Student: How does a binder grip a surface with so little to hold? This site on a heavy-metal-associated domain-containing protein from a Gemmatimonadaceae bacterium is largely helical, with alanines and glycines among a few leucines and charged side chains. The binder is a nanobody, numbered sequentially rather than by an antibody scheme.

The target is: MPRFVTVARIAGMRSVHCTRAVYTALASLEGVATVDVVIGQATIEHDGRATEPAIRGGVELAGYELLETSEERQRTLPLL

The starting nanobody is: QVQLVESGGGLVRTGGSLRLSCAASGSVSSKSFFKWYRQAPGLQREWIATIFTRKYIDYASSVEGRFTGSRENEETVYLYLNNLEPEDTAVYYCEVILVAEFAGYWGQGTQVTVSS

Predicted starting complex, target first:
């Protein structure tokens, strides 16, 4: 199963507290395996279901603005 | 503490429609969103929709075009089920994610049964 990595750039994050809210919103999206959030950026490993609209929904609900996303397909061997 | 109550399920014929409700008891902040799932007997739970705001709702491809979510206010969301088929028979659950509290709560579910 291919995995994807999406990097989201996020405006308005001013402190570490902002990262916890963004983390909770993004970690709750469907198909997300991991989320790493720092000020200004989230890195999301997922199975393809964390699309830009879903990421935007979560980021905006947390109170911030999604500036852009970039997605890479990460190739791994399937686990059976 | 937050408790969720789903309602609106019932028995309906193929092609029929239902409106499900999910109501939160207690305080739910504006930084919350709701998810709808369903589970048929013997199957894994299936995600149906995520209701972020009144303007943004994400749907599973299996139900897109037939099901519509809506958010009435901070405590209440709906799921409109249209053109129902027997394979839509399941217990429908809602979940609320409280972003500021890093927590999620589930309801007890409401049964939807679609007869041919």
């Amino acid at each position: 199963m291919p995995r994807f990595v999406t990097v989201a750039r996020i405006a308005g994050m001013r402190s570490v507290h902002c990262t916890r809210a963004v983390y909770t919103a993004l970690a709750s999206l469907e198909g997300v395996a991991t989320v790493d959030v720092v000020i200004g950026q989230a890195t999301i490993e997922h199975d393809g279901r964390a699309t830009e609209p879903a990421i935007r929904g979560g980021v905006e609900l947390a109170g911030y603005e999604l500036l852009e996303t970039s997605e890479e397909r990460q190739r791994t061997l399937p686990l059976l | 503490q937050v408790q969720l109550v789903e309602s609106g399920g019932g028995l309906v014929r193929t092609g029929g429609s239902l409106r499900l409700s999910c109501a939160a008891s207690g305080s739910v902040s504006s930084k919350s969103f709701f998810k709808w799932y369903r589970q048929a007997p013997g199957l894994q739970r299936e995600w149906i929709a995520t209701i972020f705001t009144r303007k943004y709702i994400d749907y599973a491809s299996s139900v897109e075009g037939r099901f519509t979510g809506s958010r009435e206010n901070e405590e209440t969301v709906y799921l409109y089920l249209n053109n129902l088929e027997p394979e839509d028979t399941a217990v429908y659950y809602c979940e609320v994610i409280l972003v500021a509290e890093f927590a999620g709560y589930w309801g007890q579910g409401t049964q939807v049964t679609v007869s041919s």

Tutor: Small side chains leave backbone exposed, so the problem is to cover shallow patches without crowding them or burying unpaired charges. Every structure and outcome here is a computed prediction, not a laboratory measurement.

Student: What about S32M+I97S in the nanobody? S32 grazes target L61, and I97 rests on target S28.

Tutor: The mutant ranks worse and has no reliable pose. Methionine may crowd the interface, or serine may remove useful packing.

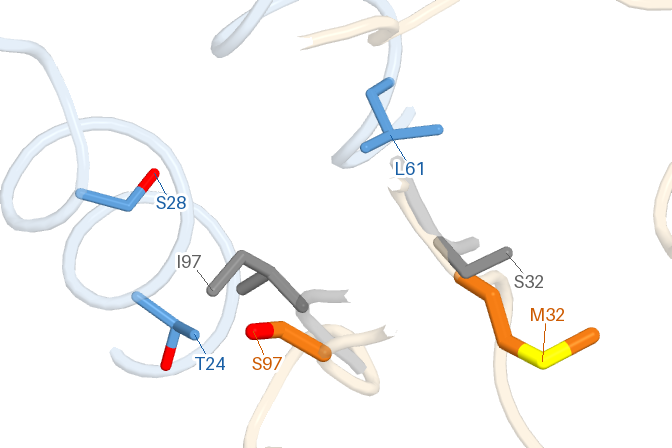
I97S+S32M near target T24, S28 and L61, with old side chains gray, new ones orange and target residues blue. These views use one predicted model apiece and draw its polar contacts as dashes; the text follows the consensus of the predictions, so the two can differ.

Student: And F52L+V99F? F52 in CDR2 covers target L29, G57 and G58; V99 in CDR3 meets target A21, A25 and A62.

Tutor: Predicted affinity falls sharply, and the placement is uncertain. Glycines let a flat ring lie close to a helix, which leucine may imitate poorly, while phenylalanine may be too large among the alanines.

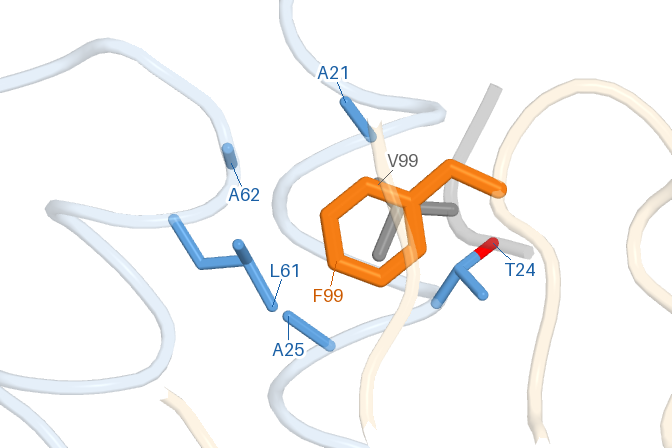
V99F beside target A21, T24, A25, L61 and A62.

Student: What does F52K+Y56H do? Besides that F52 ring, it replaces Y56, which lies on target G57.

Tutor: It is predicted to be strongly deleterious, with no dependable pose. Lysine would bring charge onto a nonpolar patch, a plausible cost, though histidine may contribute.

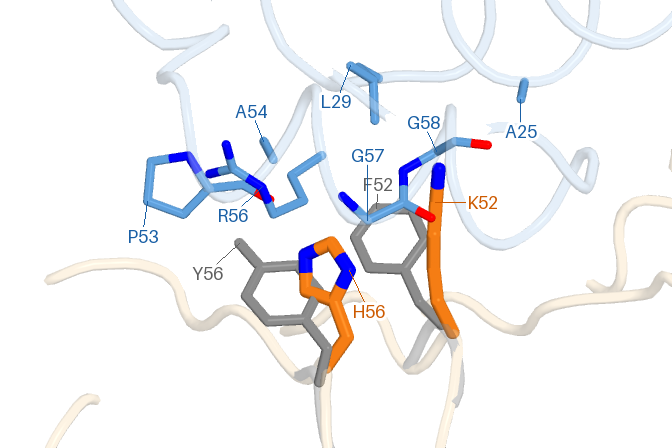
F52K+Y56H overlaid on the parent's pose near target L29, G57 and G58.

Student: How about S30L+V99W+F102Y? S30 brushes target L61, V99 sits among the target's alanines, and F102 meets target R20 and T24.

Tutor: This ranks far worse, and its geometry is unresolved. All three side chains grow; tryptophan in valine's space is a suspect, but is not isolated.

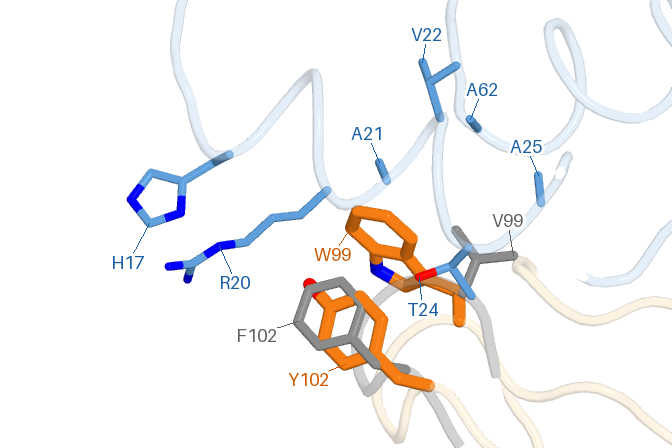
V99W+F102Y near target R20, A21, T24, A25 and A62.

Student: What of Y56V+I97V, shrinking the residues on target G57 and S28, respectively?

Tutor: The mutant is predicted to bind more weakly. No trustworthy pose emerges, so reduced surface coverage is only a guess.

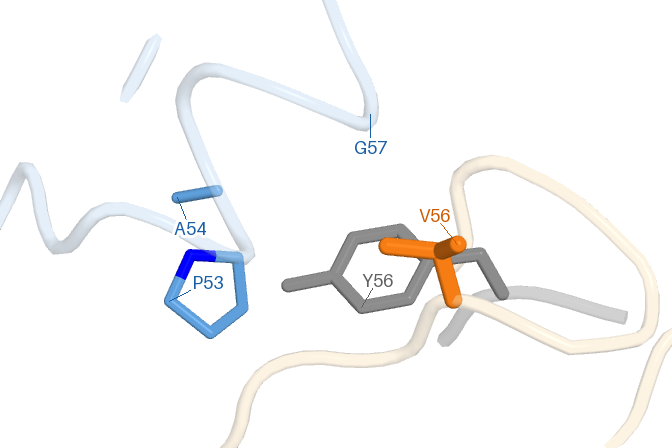
Y56V beside target P53, A54 and G57.

Student: And F33P+F102A? F33 in CDR1 touches target A25, S28 and L61, and F102 leans on target R20 and T24.

Tutor: Predicted affinity drops steeply, without a settled pose. Two rings disappear, and proline also removes a backbone hydrogen-bond donor, possibly distorting the nanobody.

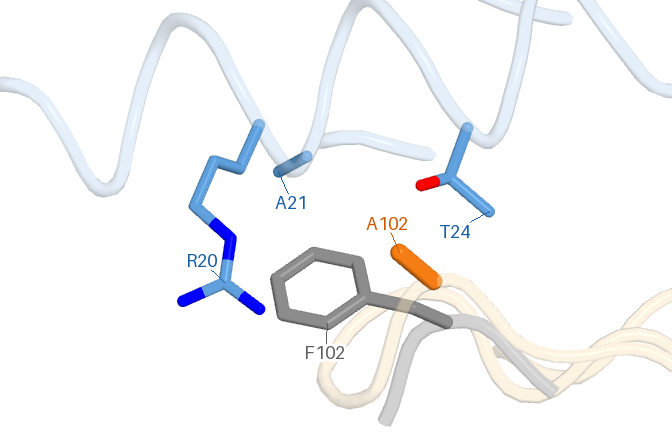
F102A beside target R20, A21 and T24.

Student: What about K35Y+F52E+Y56L? K35 hydrogen-bonds to the target's S28 backbone and forms a salt bridge with its E30, while F52 and Y56 share target G57.

Tutor: It ranks much worse and cannot be placed reliably. Tyrosine cannot keep the salt bridge, and glutamate puts charge on nonpolar surface; either could matter. The starting design remains the parent sequence.

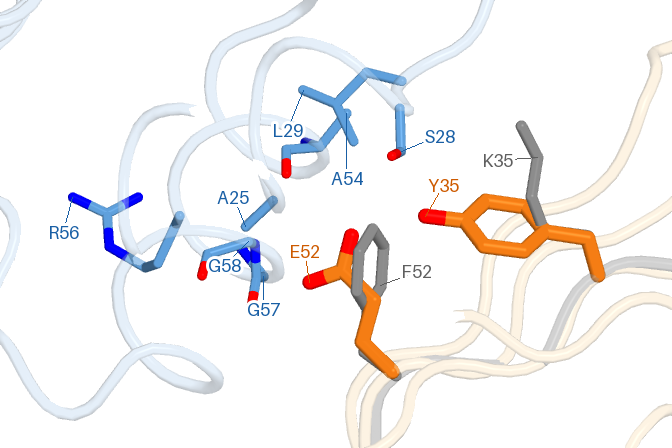
F52E+K35Y overlaid on the parent's pose near target S28, L29, G57 and G58.

Student: How does S32A+D58N fare? S32 only skims target L61, and D58 only skims target A54.

Tutor: Predicted affinity rises, making this the parent sequence. A32 still skims, but N58 settles against target A54. Binder F52 and T53 gain contact with target L61, while I97 leaves target S28 and K35 loses packing against target E30. Removing charge beside a nonpolar patch may help, though the changes come together.

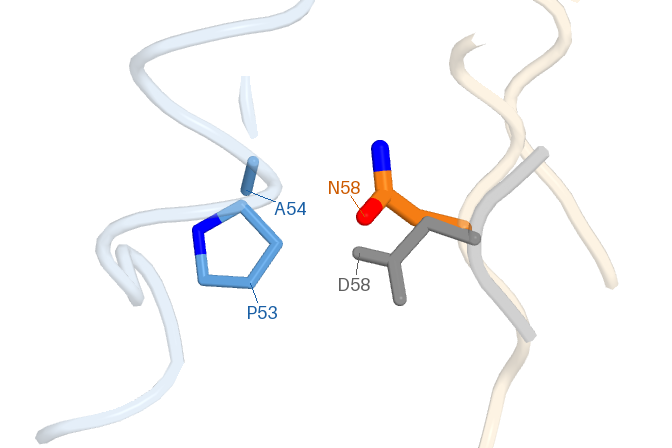
D58N beside target P53 and A54.

Student: And N58H+L98D? N58 rests on target A54, and L98 has no steady partner.

Tutor: The pair is predicted to be beneficial and is carried forward. H58 reaches target P53 as well as A54, perhaps covering that patch better, while D98 has no stable contact. Binder V99 gains packing on target A25, and Y37 loses its hydrogen bond to target E30.

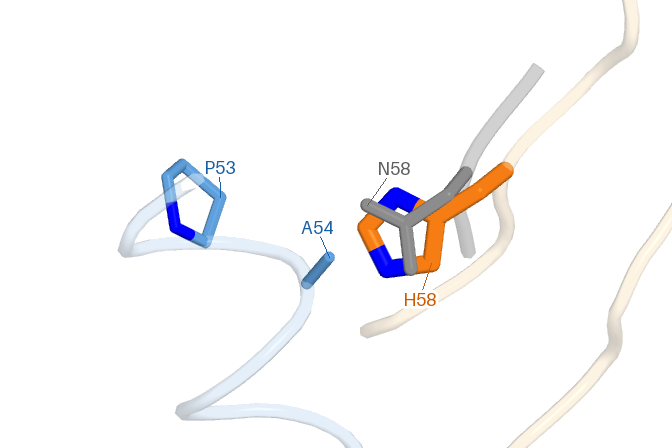
N58H beside target P53 and A54.

Student: What about F52Y+Y56R? F52 now spans target L29, G57, G58 and L61; Y56 lies along target R56, G57 and E60.

Tutor: This is predicted to bind far more weakly. The new arginine forms a salt bridge with target E60, and binder Y37 and I97 regain contacts. However, Y52 keeps only target G57, and binder T53 and H58 lose target L61 and A54, respectively. The polar gains apparently cannot repay the lost packing.

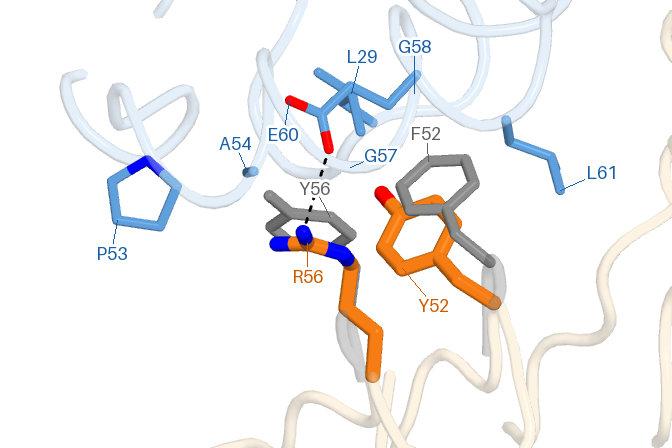
F52Y+Y56R near target L29, G57, G58, E60 and L61.

Student: And E101F+F102A? E101 has no steady contact, while F102 now touches target H17, R20 and A21.

Tutor: It ranks better and becomes the parent sequence. F101 finds no lasting partner and A102 just brushes target T24, so contacts do not explain the gain. Since F102A is tolerated here, proline becomes the likelier problem in F33P+F102A.

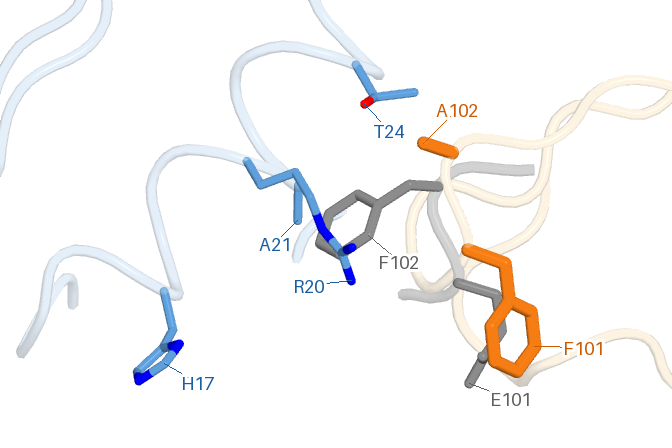
F102A+E101F near target H17, R20, A21 and T24.

Student: What does F33R+H58F give? F33 meets target A25, S28 and L61, and H58 meets target P53 and A54.

Tutor: A large fall in predicted affinity, with no credible pose. Arginine may be poorly accommodated beside the target's leucine, though the phenylalanine could also be responsible.

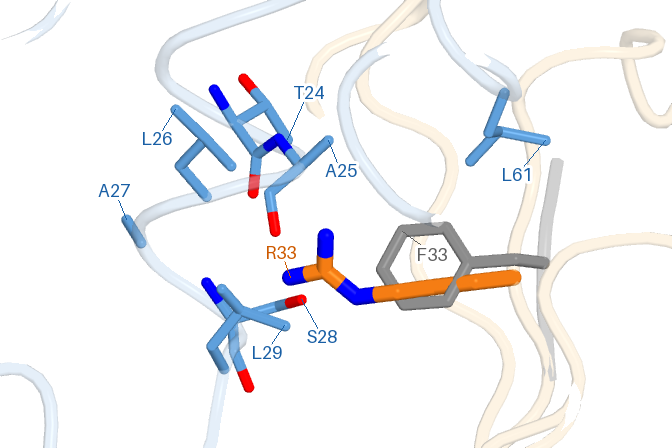
F33R overlaid on the parent's pose near target A25, S28 and L61.

Student: How about F33L+H58M+A100L, altering those same two residues plus A100, which has no steady contact?

Tutor: This mutant is predicted to bind more tightly, and all three changes are kept. L33 retains only target L61, M58 covers target P53 and A54, and L100 makes no lasting contact. Flexible, nonpolar methionine may fit that patch well, but no single change can be credited.

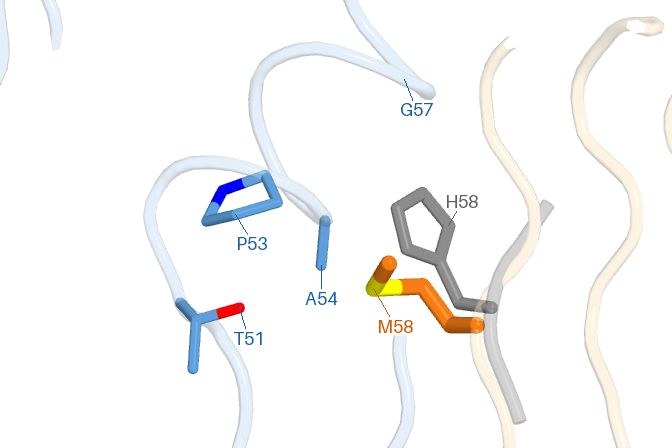
H58M near target T51, P53, A54 and G57.

Student: And V99F+A102V? V99 now nestles among target A21, T24, A25, L61 and A62, while A102 grazes target T24.

Tutor: The pair is predicted to be strongly deleterious. F99 loses target A21 and V102 still only grazes, although binder Y37 and I97 recover contacts with target E30 and S28. Every mutant with an aromatic at 99 ranks far worse, suggesting limited room.

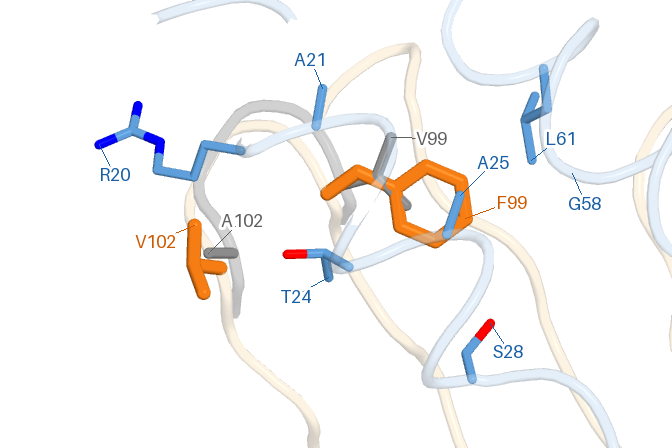
V99F+A102V near target A21, T24, A25 and L61.

Student: What of F52Y+D98S? F52 covers target L29, G57 and G58, and D98 now brushes target T24.

Tutor: Predicted affinity falls. Both replacements keep the same partners, so contacts offer no explanation. Tyrosine's hydroxyl may be costly to bury, which would fit both F52Y mutants.

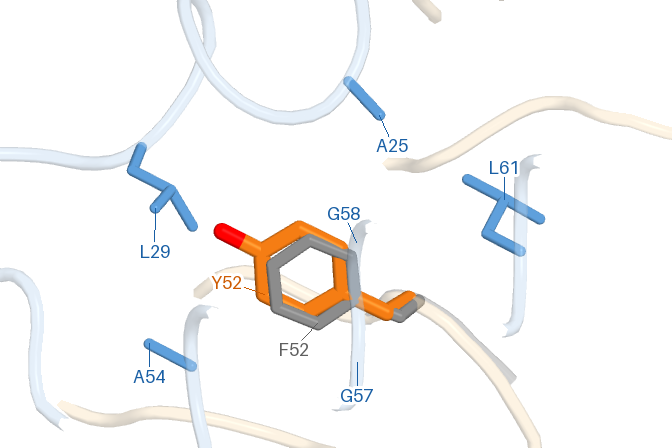
F52Y near target L29, G57, G58 and L61.

Student: And F52W+T53V? F52 occupies that same patch, and T53 rests on target L61.

Tutor: It ranks far worse. W52 adds target A25 and L61, and V53 keeps L61, but binder M58 loses target P53. The larger ring may shift the fit despite touching more surface.

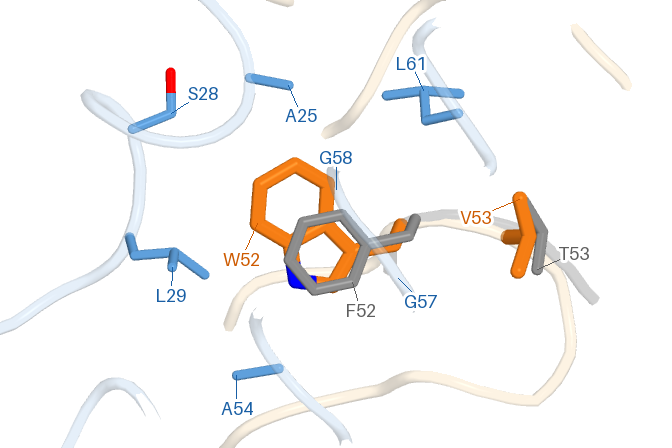
F52W+T53V near target A25, L29, G57, G58 and L61.

Student: What about K35R+M58Y? K35 engages the target's S28 backbone and E30, and M58 covers target P53 and A54.

Tutor: Weaker binding is predicted. R35 preserves both polar interactions, whereas Y58 loses target P53. A six-membered ring may fit poorly there, consistent with the H58F mutant, though arginine is not cleared.

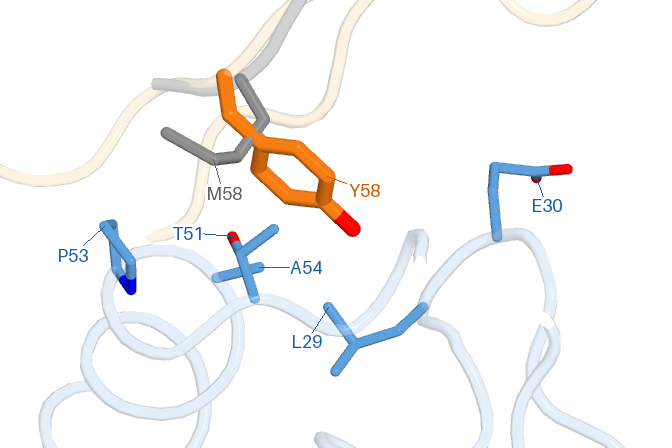
M58Y near target T51, P53 and A54.

Student: And L33A+F52G? L33 touches target L61, and F52 lies over target L29, G57 and G58.

Tutor: Predicted affinity falls a long way, and the pose is undetermined. Both changes strip nonpolar bulk, probably leaving a gap at the interface.

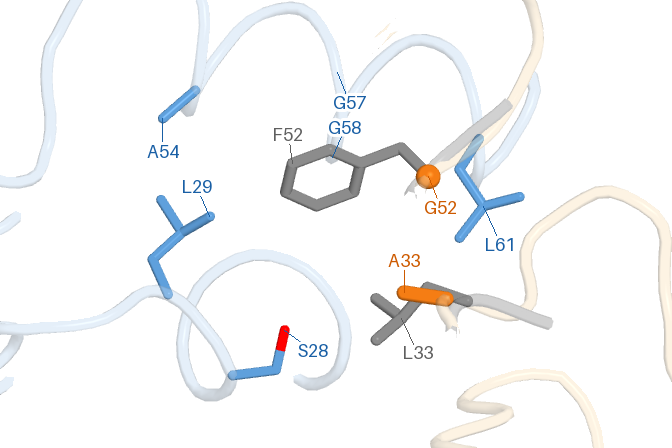
F52G+L33A overlaid on the parent's pose near target L29, G57, G58 and L61.

Student: Which design comes out best overall?

Tutor: The one carrying S32A+F33L+D58M+L98D+A100L+E101F+F102A. It ranks far better than the start, with a confidently predicted interface.

Its sequence is: QVQLVESGGGLVRTGGSLRLSCAASGSVSSKALFKWYRQAPGLQREWIATIFTRKYIMYASSVEGRFTGSRENEETVYLYLNNLEPEDTAVYYCEVIDVLFAAGYWGQGTQVTVSS

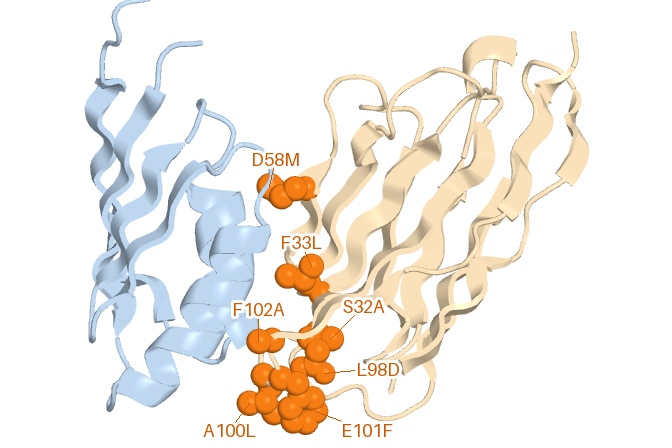
The final complex, with the target pale blue, the binder pale orange and side chains differing from the start as orange spheres.

Student: What does this target want from a binder?

Tutor: The predictions favor closely fitted nonpolar side chains, though the grouped changes make each preference an inference. Binder position 52 favors phenylalanine over target L29, G57 and G58; every mutant replacing it ranks worse. Position 99 suits a compact valine among target A21, A25 and A62. Position 33 accepts leucine or phenylalanine against target L61, which binder T53 also touches, and position 58 suits an uncharged residue such as methionine that reaches target P53 and A54.

Around these, the predictions favor keeping binder Y56 along target R56, G57 and E60, and K35 paired with the target's S28 backbone and E30. Binder W47 also rests on target E30, and K31 on target A62. Position 102 needs no ring. The choices to avoid appear to be charge on the nonpolar patches, aromatics at 99, proline at 33, phenylalanine or tyrosine at 58, and anything larger, smaller or more polar than phenylalanine at 52.